Side chain substitutions in a nanobody against a Bradyrhizobium pilus assembly protein

The starting design was a nanobody that sat along an exposed strand of its target, a pilus assembly protein N-terminal domain-containing protein from Bradyrhizobium. The structures and outcomes described here were all computed, so experiments could show different effects on binding.

Target sequence (possibly one domain of the protein): MSGSTSSIELDRSFENILVGNADLIDVHRLGDRLVVVEALAAGSSNLIFVDRRSIAIANIRIIVSNSNAM

Starting nanobody: QVQLVESGGGLVQTGDSLRLSCAASGRTFSAQVYGWFRQAPGKERELVAAIIWVGGNTYYADFAKGRFTISRDNAKNMLYLRMSSLKPEDTAVYYCAAGRSGAIPLNPSNYDYWGQGTQVTVSS

Predicted starting complex, target first:
């Protein structure tokens, strides 16, 4: 199975990524500012990027449609 | 496939420190994120702290910042939670959990492996 993938690059470093629903998306870190997101199933989930103090620096809502989940 | 066993819970007084341990065994290579959750009576299970296996990146919930420290020992497959300045509201069953995600799931249902929990009771 292959799903659609997208990359996200932040304008600052993140320490970790919080995910609301890991069943919908898989997250692959490629550095401290770059992540690849793979769509696994239709639905929605937030990705919250946090810094070294566990403070959110970005909160992105990911919406995966049926066509993107293929 | 991953077995998790917690230890170190107990009855302590407000202000005390306590260290929880979690021994991981089995096919630990299938887990990427490890975390501590807690559940007080009548409340939902909540994430306390998490660590990413390969980089060692840590995350702490707001109530844990400055008081709790998550750490791991790769050679022994051990996960730890050191809790200091304990308060009655920290009273809960604490669970060690592991998941396959490369991120930190907030939802307990996204963690594949769980220990049976260890009770921490903090008296006022």
């Amino acid at each position: 199975m292959s799903g659609s993938t997208s990359s996200i690059e932040l304008d600052r470093s993140f320490e970790n990524i919080l995910v609301g629903n890991a069943d919908l998306i898989d997250v692959h870190r490629l550095g401290d500012r770059l992540v690849v997101v793979e769509a696994l199933a239709a639905g929605s989930s937030n990705l919250i990027f946090v810094d070294r103090r566990s403070i959110a620096i970005a909160n992105i809502r990911i919406i995966v449609s049926n066509s993107n989940a293929m | 496939q991953v077995q998790l066993v917690e230890s170190g819970g107990g009855l302590v007084q407000t202000g005390d420190s306590l260290r929880l341990s979690c021994a991981a065994s089995g096919r630990t290579f299938s887990a990427q994120v490890y975390g501590w959750f807690r559940q007080a009576p009548g409340k939902e299970r909540e994430l306390v702290a998490a660590i990413i296996w390969v980089g060692g990146n840590t995350y702490y919930a707001d109530f844990a910042k400055g008081r709790f420290t998550i750490s791991r020992d790769n050679a022994k497959n051990m996960l730890y939670l050191r809790m200091s300045s304990l308060k009655p509201e920290d009273t809960a069953v604490y669970y060690c959990a592991a998941g396959r995600s490369g991120a930190i799931p907030l939802n307990p249902s996204n963690y594949d492996y769980w220990g049976q929990g260890t009770q921490v009771t903090v008296s006022s």

Residues are numbered sequentially along each chain, not by an antibody scheme. The nanobody's CDR3 ran beside the target strand, with Ile104 making backbone hydrogen bonds to target Ile17 and Val19, and Leu106 doing so with Val19. Binder Ala103 and Pro105 lay against nearby nonpolar side chains, and Asn110 reached target Ala22. In CDR2, Asn57 and Thr58 hydrogen bonded to target Glu15 and Asn16 respectively, while Tyr59 rested on Leu18, Val50 and Ser54. Framework residues Tyr60 and Lys65 held the target loop around Ser54.

Each trial was compared with the parent sequence, meaning the best design up to that point. Substitutions are always in the binder.

Trial 1 changed Asn107 to Leu in CDR3 and ranked worse. The asparagine had only grazed target Gly20, and the leucine sat against it more fully. Elsewhere, binder Asn57 lost its hydrogen bond to the Glu15 side chain and Tyr59 lost contact with Val50. A glycine offers little surface for a leucine to bury, so the local gain was probably too small to offset those shifts.

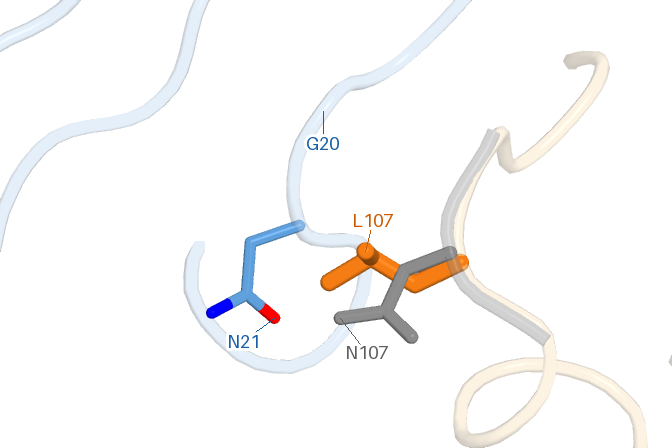
Asn107 to Leu near target Gly20 and Asn21, with the old side chain gray, the new one orange and target residues blue. Here and below, any dashes link polar atoms that lie close in one sampled model; a bond that most other predictions lack is treated as absent in the text.

In trial 2, Pro105 to Arg ranked far worse. The CDR3 proline had rested against target Val19 and Ala22, whereas the arginine variant could not be placed reliably on the target. Proline restricts the backbone, and this one lay between the residues that paired with the target strand. A long, flexible, charged replacement may have both loosened that segment and suited the nonpolar surface poorly.

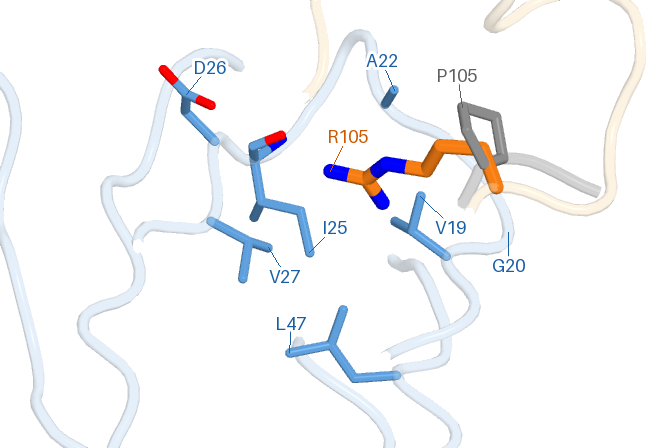
Pro105 to Arg, overlaid on the parent pose, near target Val19, Ala22 and Val27.

Trial 3, Tyr59 to Gln, also ranked far worse, leaving no dependable model of the complex. The tyrosine ring in CDR2 had covered target Leu18, Val50 and Ser54. Glutamine is smaller and more polar, and presumably could not replace a broad ring on this largely hydrophobic patch.

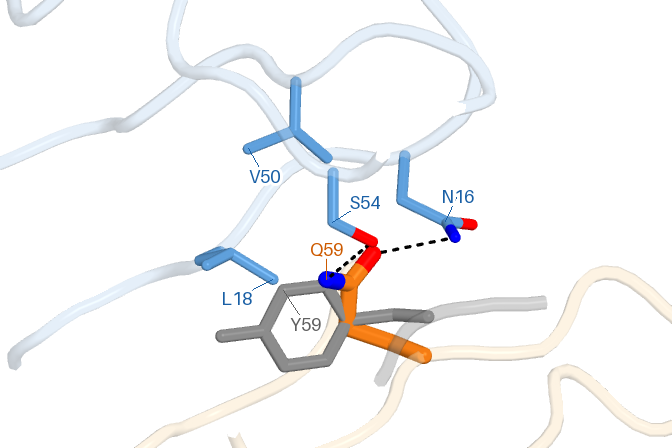
Tyr59 to Gln with target Asn16, Leu18, Val50 and Ser54.

Trial 4 combined Asn57 to Glu with Ile104 to Leu, and the pair ranked far worse. How this variant would dock was uncertain. Asn57 had hydrogen bonded to target Glu15, so the substitution put an acid beside an acid. Ile104 had touched Asn16 and Leu18 while pairing with the target backbone, and leucine lacks the beta branching that favors an extended strand. Either change could have been responsible.

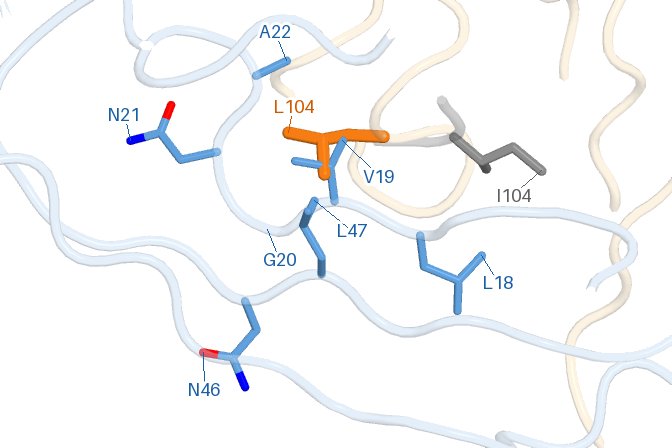
Ile104 to Leu, overlaid on the parent pose, near target Leu18, Val19 and Gly20.

With Tyr111 to Trp, trial 5 ranked better. Neither ring made lasting contact with the target from this CDR3 position, and binder Ala103 and Pro105 actually lost their contacts with target Val19. The contacts therefore do not explain the gain, though the larger ring might have supported the loop from within the nanobody. Trp111 was carried forward in the parent sequence.

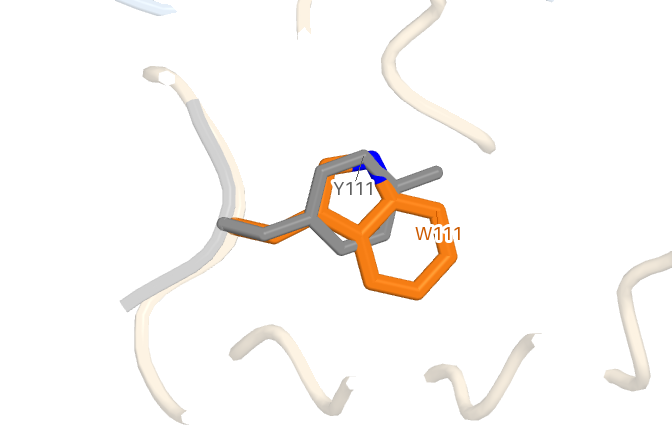
Tyr111 to Trp, with no target residue close enough to be drawn.

Trial 6 paired Ala103 to Arg with Asn110 to Tyr and ranked far worse, with no trustworthy binding arrangement. In the current parent, Ala103 touched target Ile17 and Val27, while Asn110 hydrogen bonded to the Ala22 backbone and to Asp23. A charge on the hydrophobic patch could have been costly, as could a bulky ring in place of the small amide, but their effects could not be separated.

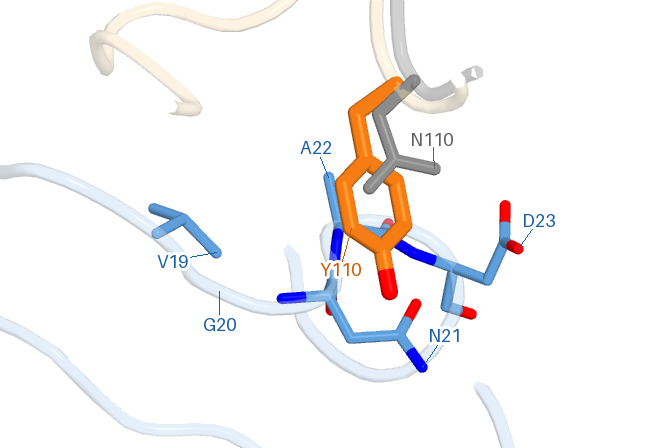
Asn110 to Tyr, overlaid on the parent pose, near target Asn21, Ala22 and Asp23.

Tyr59 to Trp ranked worse in trial 7. Tryptophan kept the contacts with target Leu18 and Ser54 but lost Val50, and the design fell behind even though binder Ala103 and Pro105 regained Val19. The drop was smaller than with glutamine, which suggests that an aromatic ring did much of the job here and that tyrosine's shape fitted more closely.

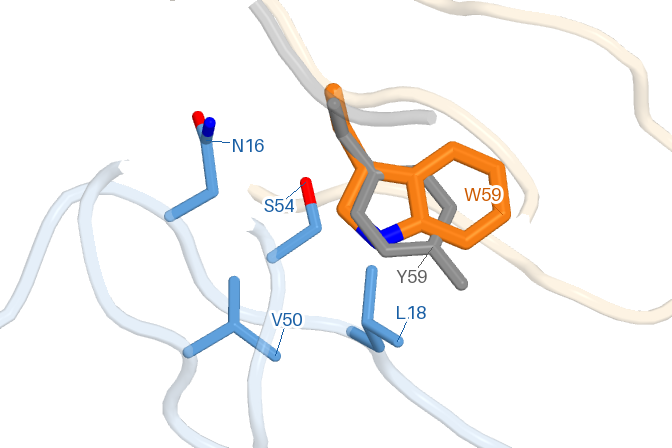
Tyr59 to Trp with target Asn16, Leu18, Val50 and Ser54.

Trial 8 lengthened Asn110 to Gln, which ranked worse. Glutamine kept the contact and backbone hydrogen bond with target Ala22, but traded the bond to Asp23 for a bond and contact with Asn21. Binder Ile52 also came against target Arg29, and Ala103 and Pro105 against Val19. These additions did not rescue it. The shorter amide may have been better placed to bridge Ala22 and Asp23, with less flexibility to give up.

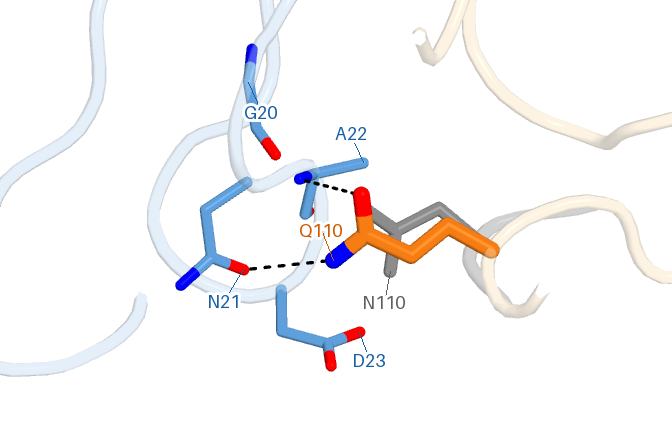
Asn110 to Gln with target Gly20, Asn21, Ala22 and Asp23.

In trial 9, Tyr59 to Arg ranked far worse and left the nanobody's position unresolved. Arginine has length and a flat tip, but it brings a charge to the place where tyrosine had covered target Leu18 and Val50. Taken with glutamine and tryptophan, this pointed to a need for an uncharged ring of about tyrosine's size.

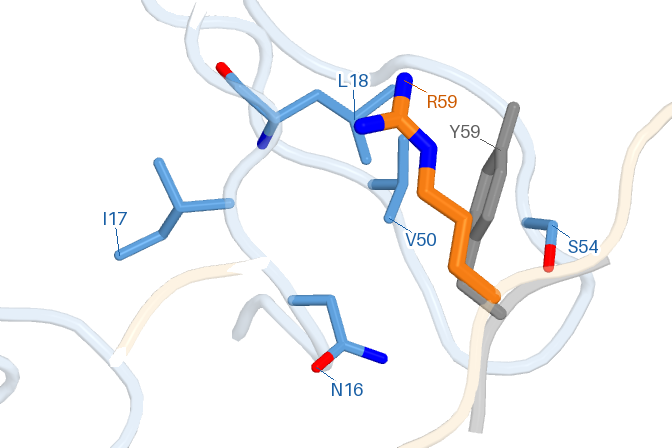
Tyr59 to Arg, overlaid on the parent pose, near target Leu18, Val50 and Ser54.

Thr58 to Asn, in trial 10, ranked worse. This CDR2 position kept its backbone hydrogen bond to target Asn16, and binder Pro105 regained Val19, so the contacts give no clear reason for the decline. One possibility is that beta-branched threonine held the local backbone in an extended shape more readily than asparagine.

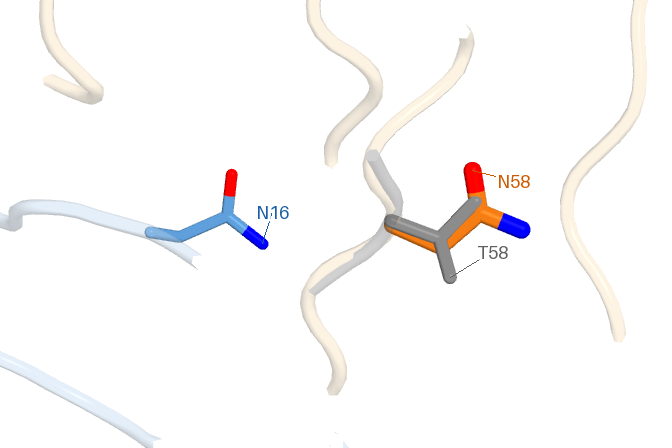
Thr58 to Asn beside target Asn16.

Trial 11 made Ile52 to Thr and Asn110 to Leu together, and ranked far worse. No convincing complex emerged. Ile52, in CDR2, had only brushed target Asn16, although it may have helped organize the binder's own loops. Leucine is close to asparagine in size but cannot make side chain hydrogen bonds to target Ala22 or Asp23. That is a plausible cause, but the threonine may have contributed too.

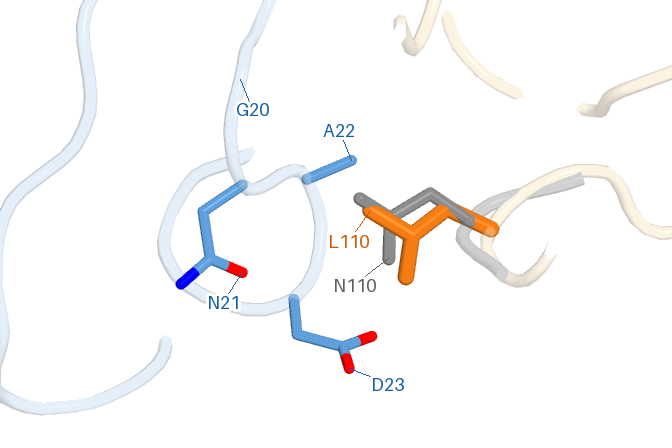
Asn110 to Leu with target Gly20, Asn21, Ala22 and Asp23.

For trial 12, Leu106 to Asn ranked far worse, again without a reliable placement. The leucine had lain against target Leu18 while its backbone bonded to Val19. Asparagine has the same backbone groups, so the likely trouble was the polar side chain, which would remove a hydrophobic contact and some of the shelter around the paired strands.

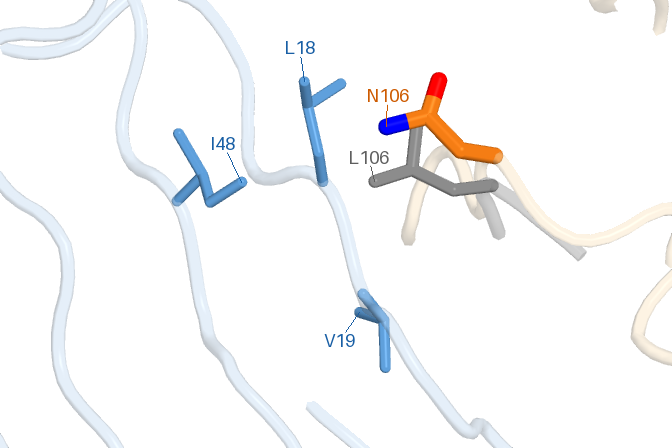
Leu106 to Asn, overlaid on the parent pose, near target Leu18, Val19 and Ile48.

Trial 13 changed Ile104 to Phe and ranked far worse. The isoleucine's contacts with target Asn16 and Leu18, and its backbone pairing with Ile17 and Val19, gave way to an uncertain docking. Being hydrophobic was evidently not enough. The ring may have been too bulky, and like the leucine in trial 4 it lacked beta branching.

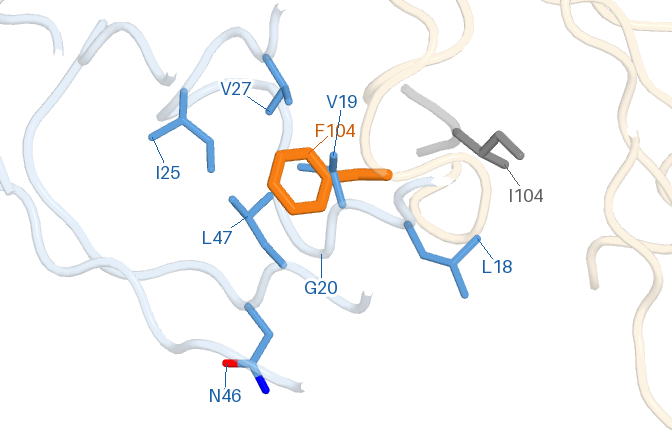
Ile104 to Phe, overlaid on the parent pose, near target Leu18, Val19 and Val27.

Trial 14 tested Asn57 to Glu alone, and it ranked far worse. The glutamate formed a salt bridge with target Arg29 and still touched Glu15, but lost the hydrogen bond to the Glu15 backbone. Holding like charges together probably cost more than the salt bridge returned. This substitution could thus have accounted for trial 4 by itself, leaving the effect of Leu104 unknown.

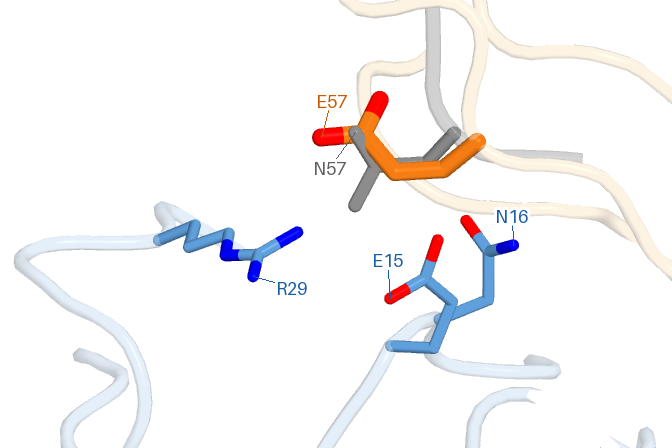
Asn57 to Glu with target Glu15, Asn16 and Arg29.

In trial 15, Ala103 to Tyr ranked better. Alanine had reached target Ile17 and Val27, and the tyrosine kept both while extending over Val19 and Ala22. Binder Leu106 also gained contacts with Val19 and Gly20. The ring appeared to cover hydrophobic surface that a methyl group had left open, which suggests that size alone was not the obstacle for arginine in trial 6. Tyr103 joined Trp111 in the parent sequence.

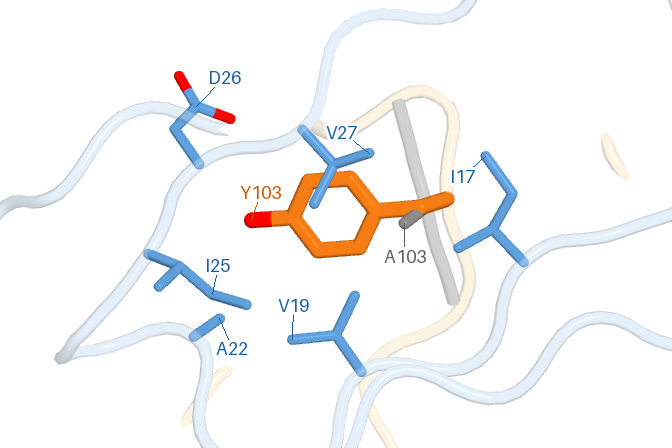
Ala103 to Tyr with target Ile17, Val19, Ala22 and Val27 among the surrounding residues.

Gly55 to Arg ranked better in trial 16. The CDR2 glycine had made no persistent target contact, while the arginine lay against target Arg29 despite their like charges. Arginines can stack their flat guanidinium groups, and the added contact may have outweighed the repulsion. Target Asp32 was also in the vicinity, but no salt bridge to it was seen. Arg55 was kept.

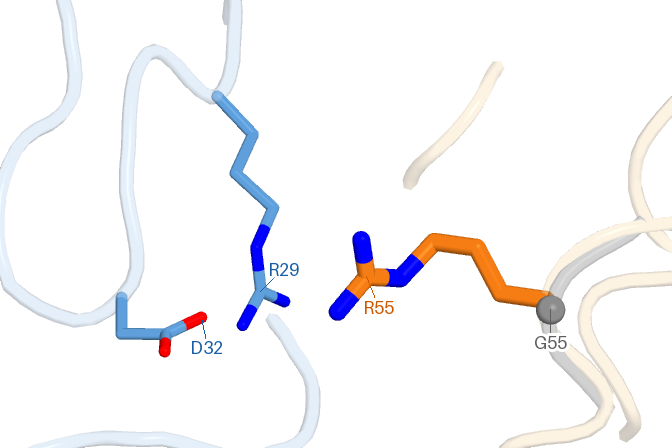
Gly55 to Arg with target Arg29 and Asp32.

Trial 17 combined Asn57 to Ser with Gly102 to Glu, and the pair ranked better. In this parent, Asn57 touched target Glu15 and hydrogen bonded to its backbone and to Asn16. Serine gave up the backbone bond but kept the other interactions, without bringing a charge next to Glu15. CDR3 position 102 made no regular target contact as either glycine or glutamate. The contacts do not account for the gain, and neither substitution can be credited alone. Both were retained.

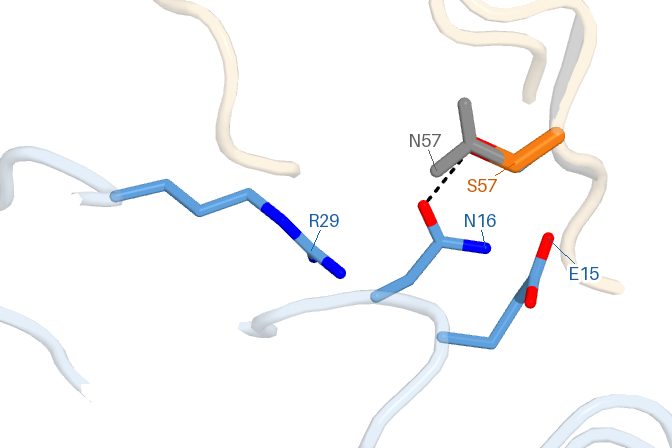
Asn57 to Ser with target Glu15, Asn16 and Arg29.

That design was the best overall. It carried Arg55, Ser57, Glu102, Tyr103 and Trp111, ranked far better than the start, and had a confidently predicted interface.

Final nanobody: QVQLVESGGGLVQTGDSLRLSCAASGRTFSAQVYGWFRQAPGKERELVAAIIWVRGSTYYADFAKGRFTISRDNAKNMLYLRMSSLKPEDTAVYYCAAGRSEYIPLNPSNWDYWGQGTQVTVSS

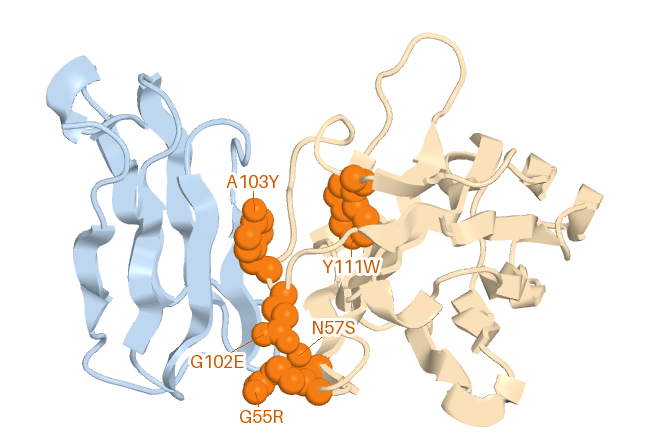
The final complex, with the target pale blue, the binder pale orange and side chains that differ from the start as orange spheres.

Against this target, the predictions favored backbone pairing with Ile17 and Val19, surrounded by well-fitted hydrophobic side chains. On the binder that meant beta-branched isoleucine at 104, proline at 105 and leucine at 106, with tyrosine at 103 covering target Ile17, Val19, Ala22 and Val27, and tyrosine at 59 covering Leu18 and Val50. At the polar edges they favored a small neutral hydrogen bonding residue at 57, threonine at 58 and the short amide of asparagine at 110, while Tyr60 and Lys65 stayed on the target's Ser54 loop. Arginine at 55 and tryptophan at 111 also helped, for less certain reasons.

The predictions disfavored an acid next to target Glu15, polar or charged replacements at binder positions 59, 105 and 106, larger rings at 59 and 104, and leucine at 107. New contacts, even a salt bridge, were no guarantee of a better rank when they came at the expense of an existing fit.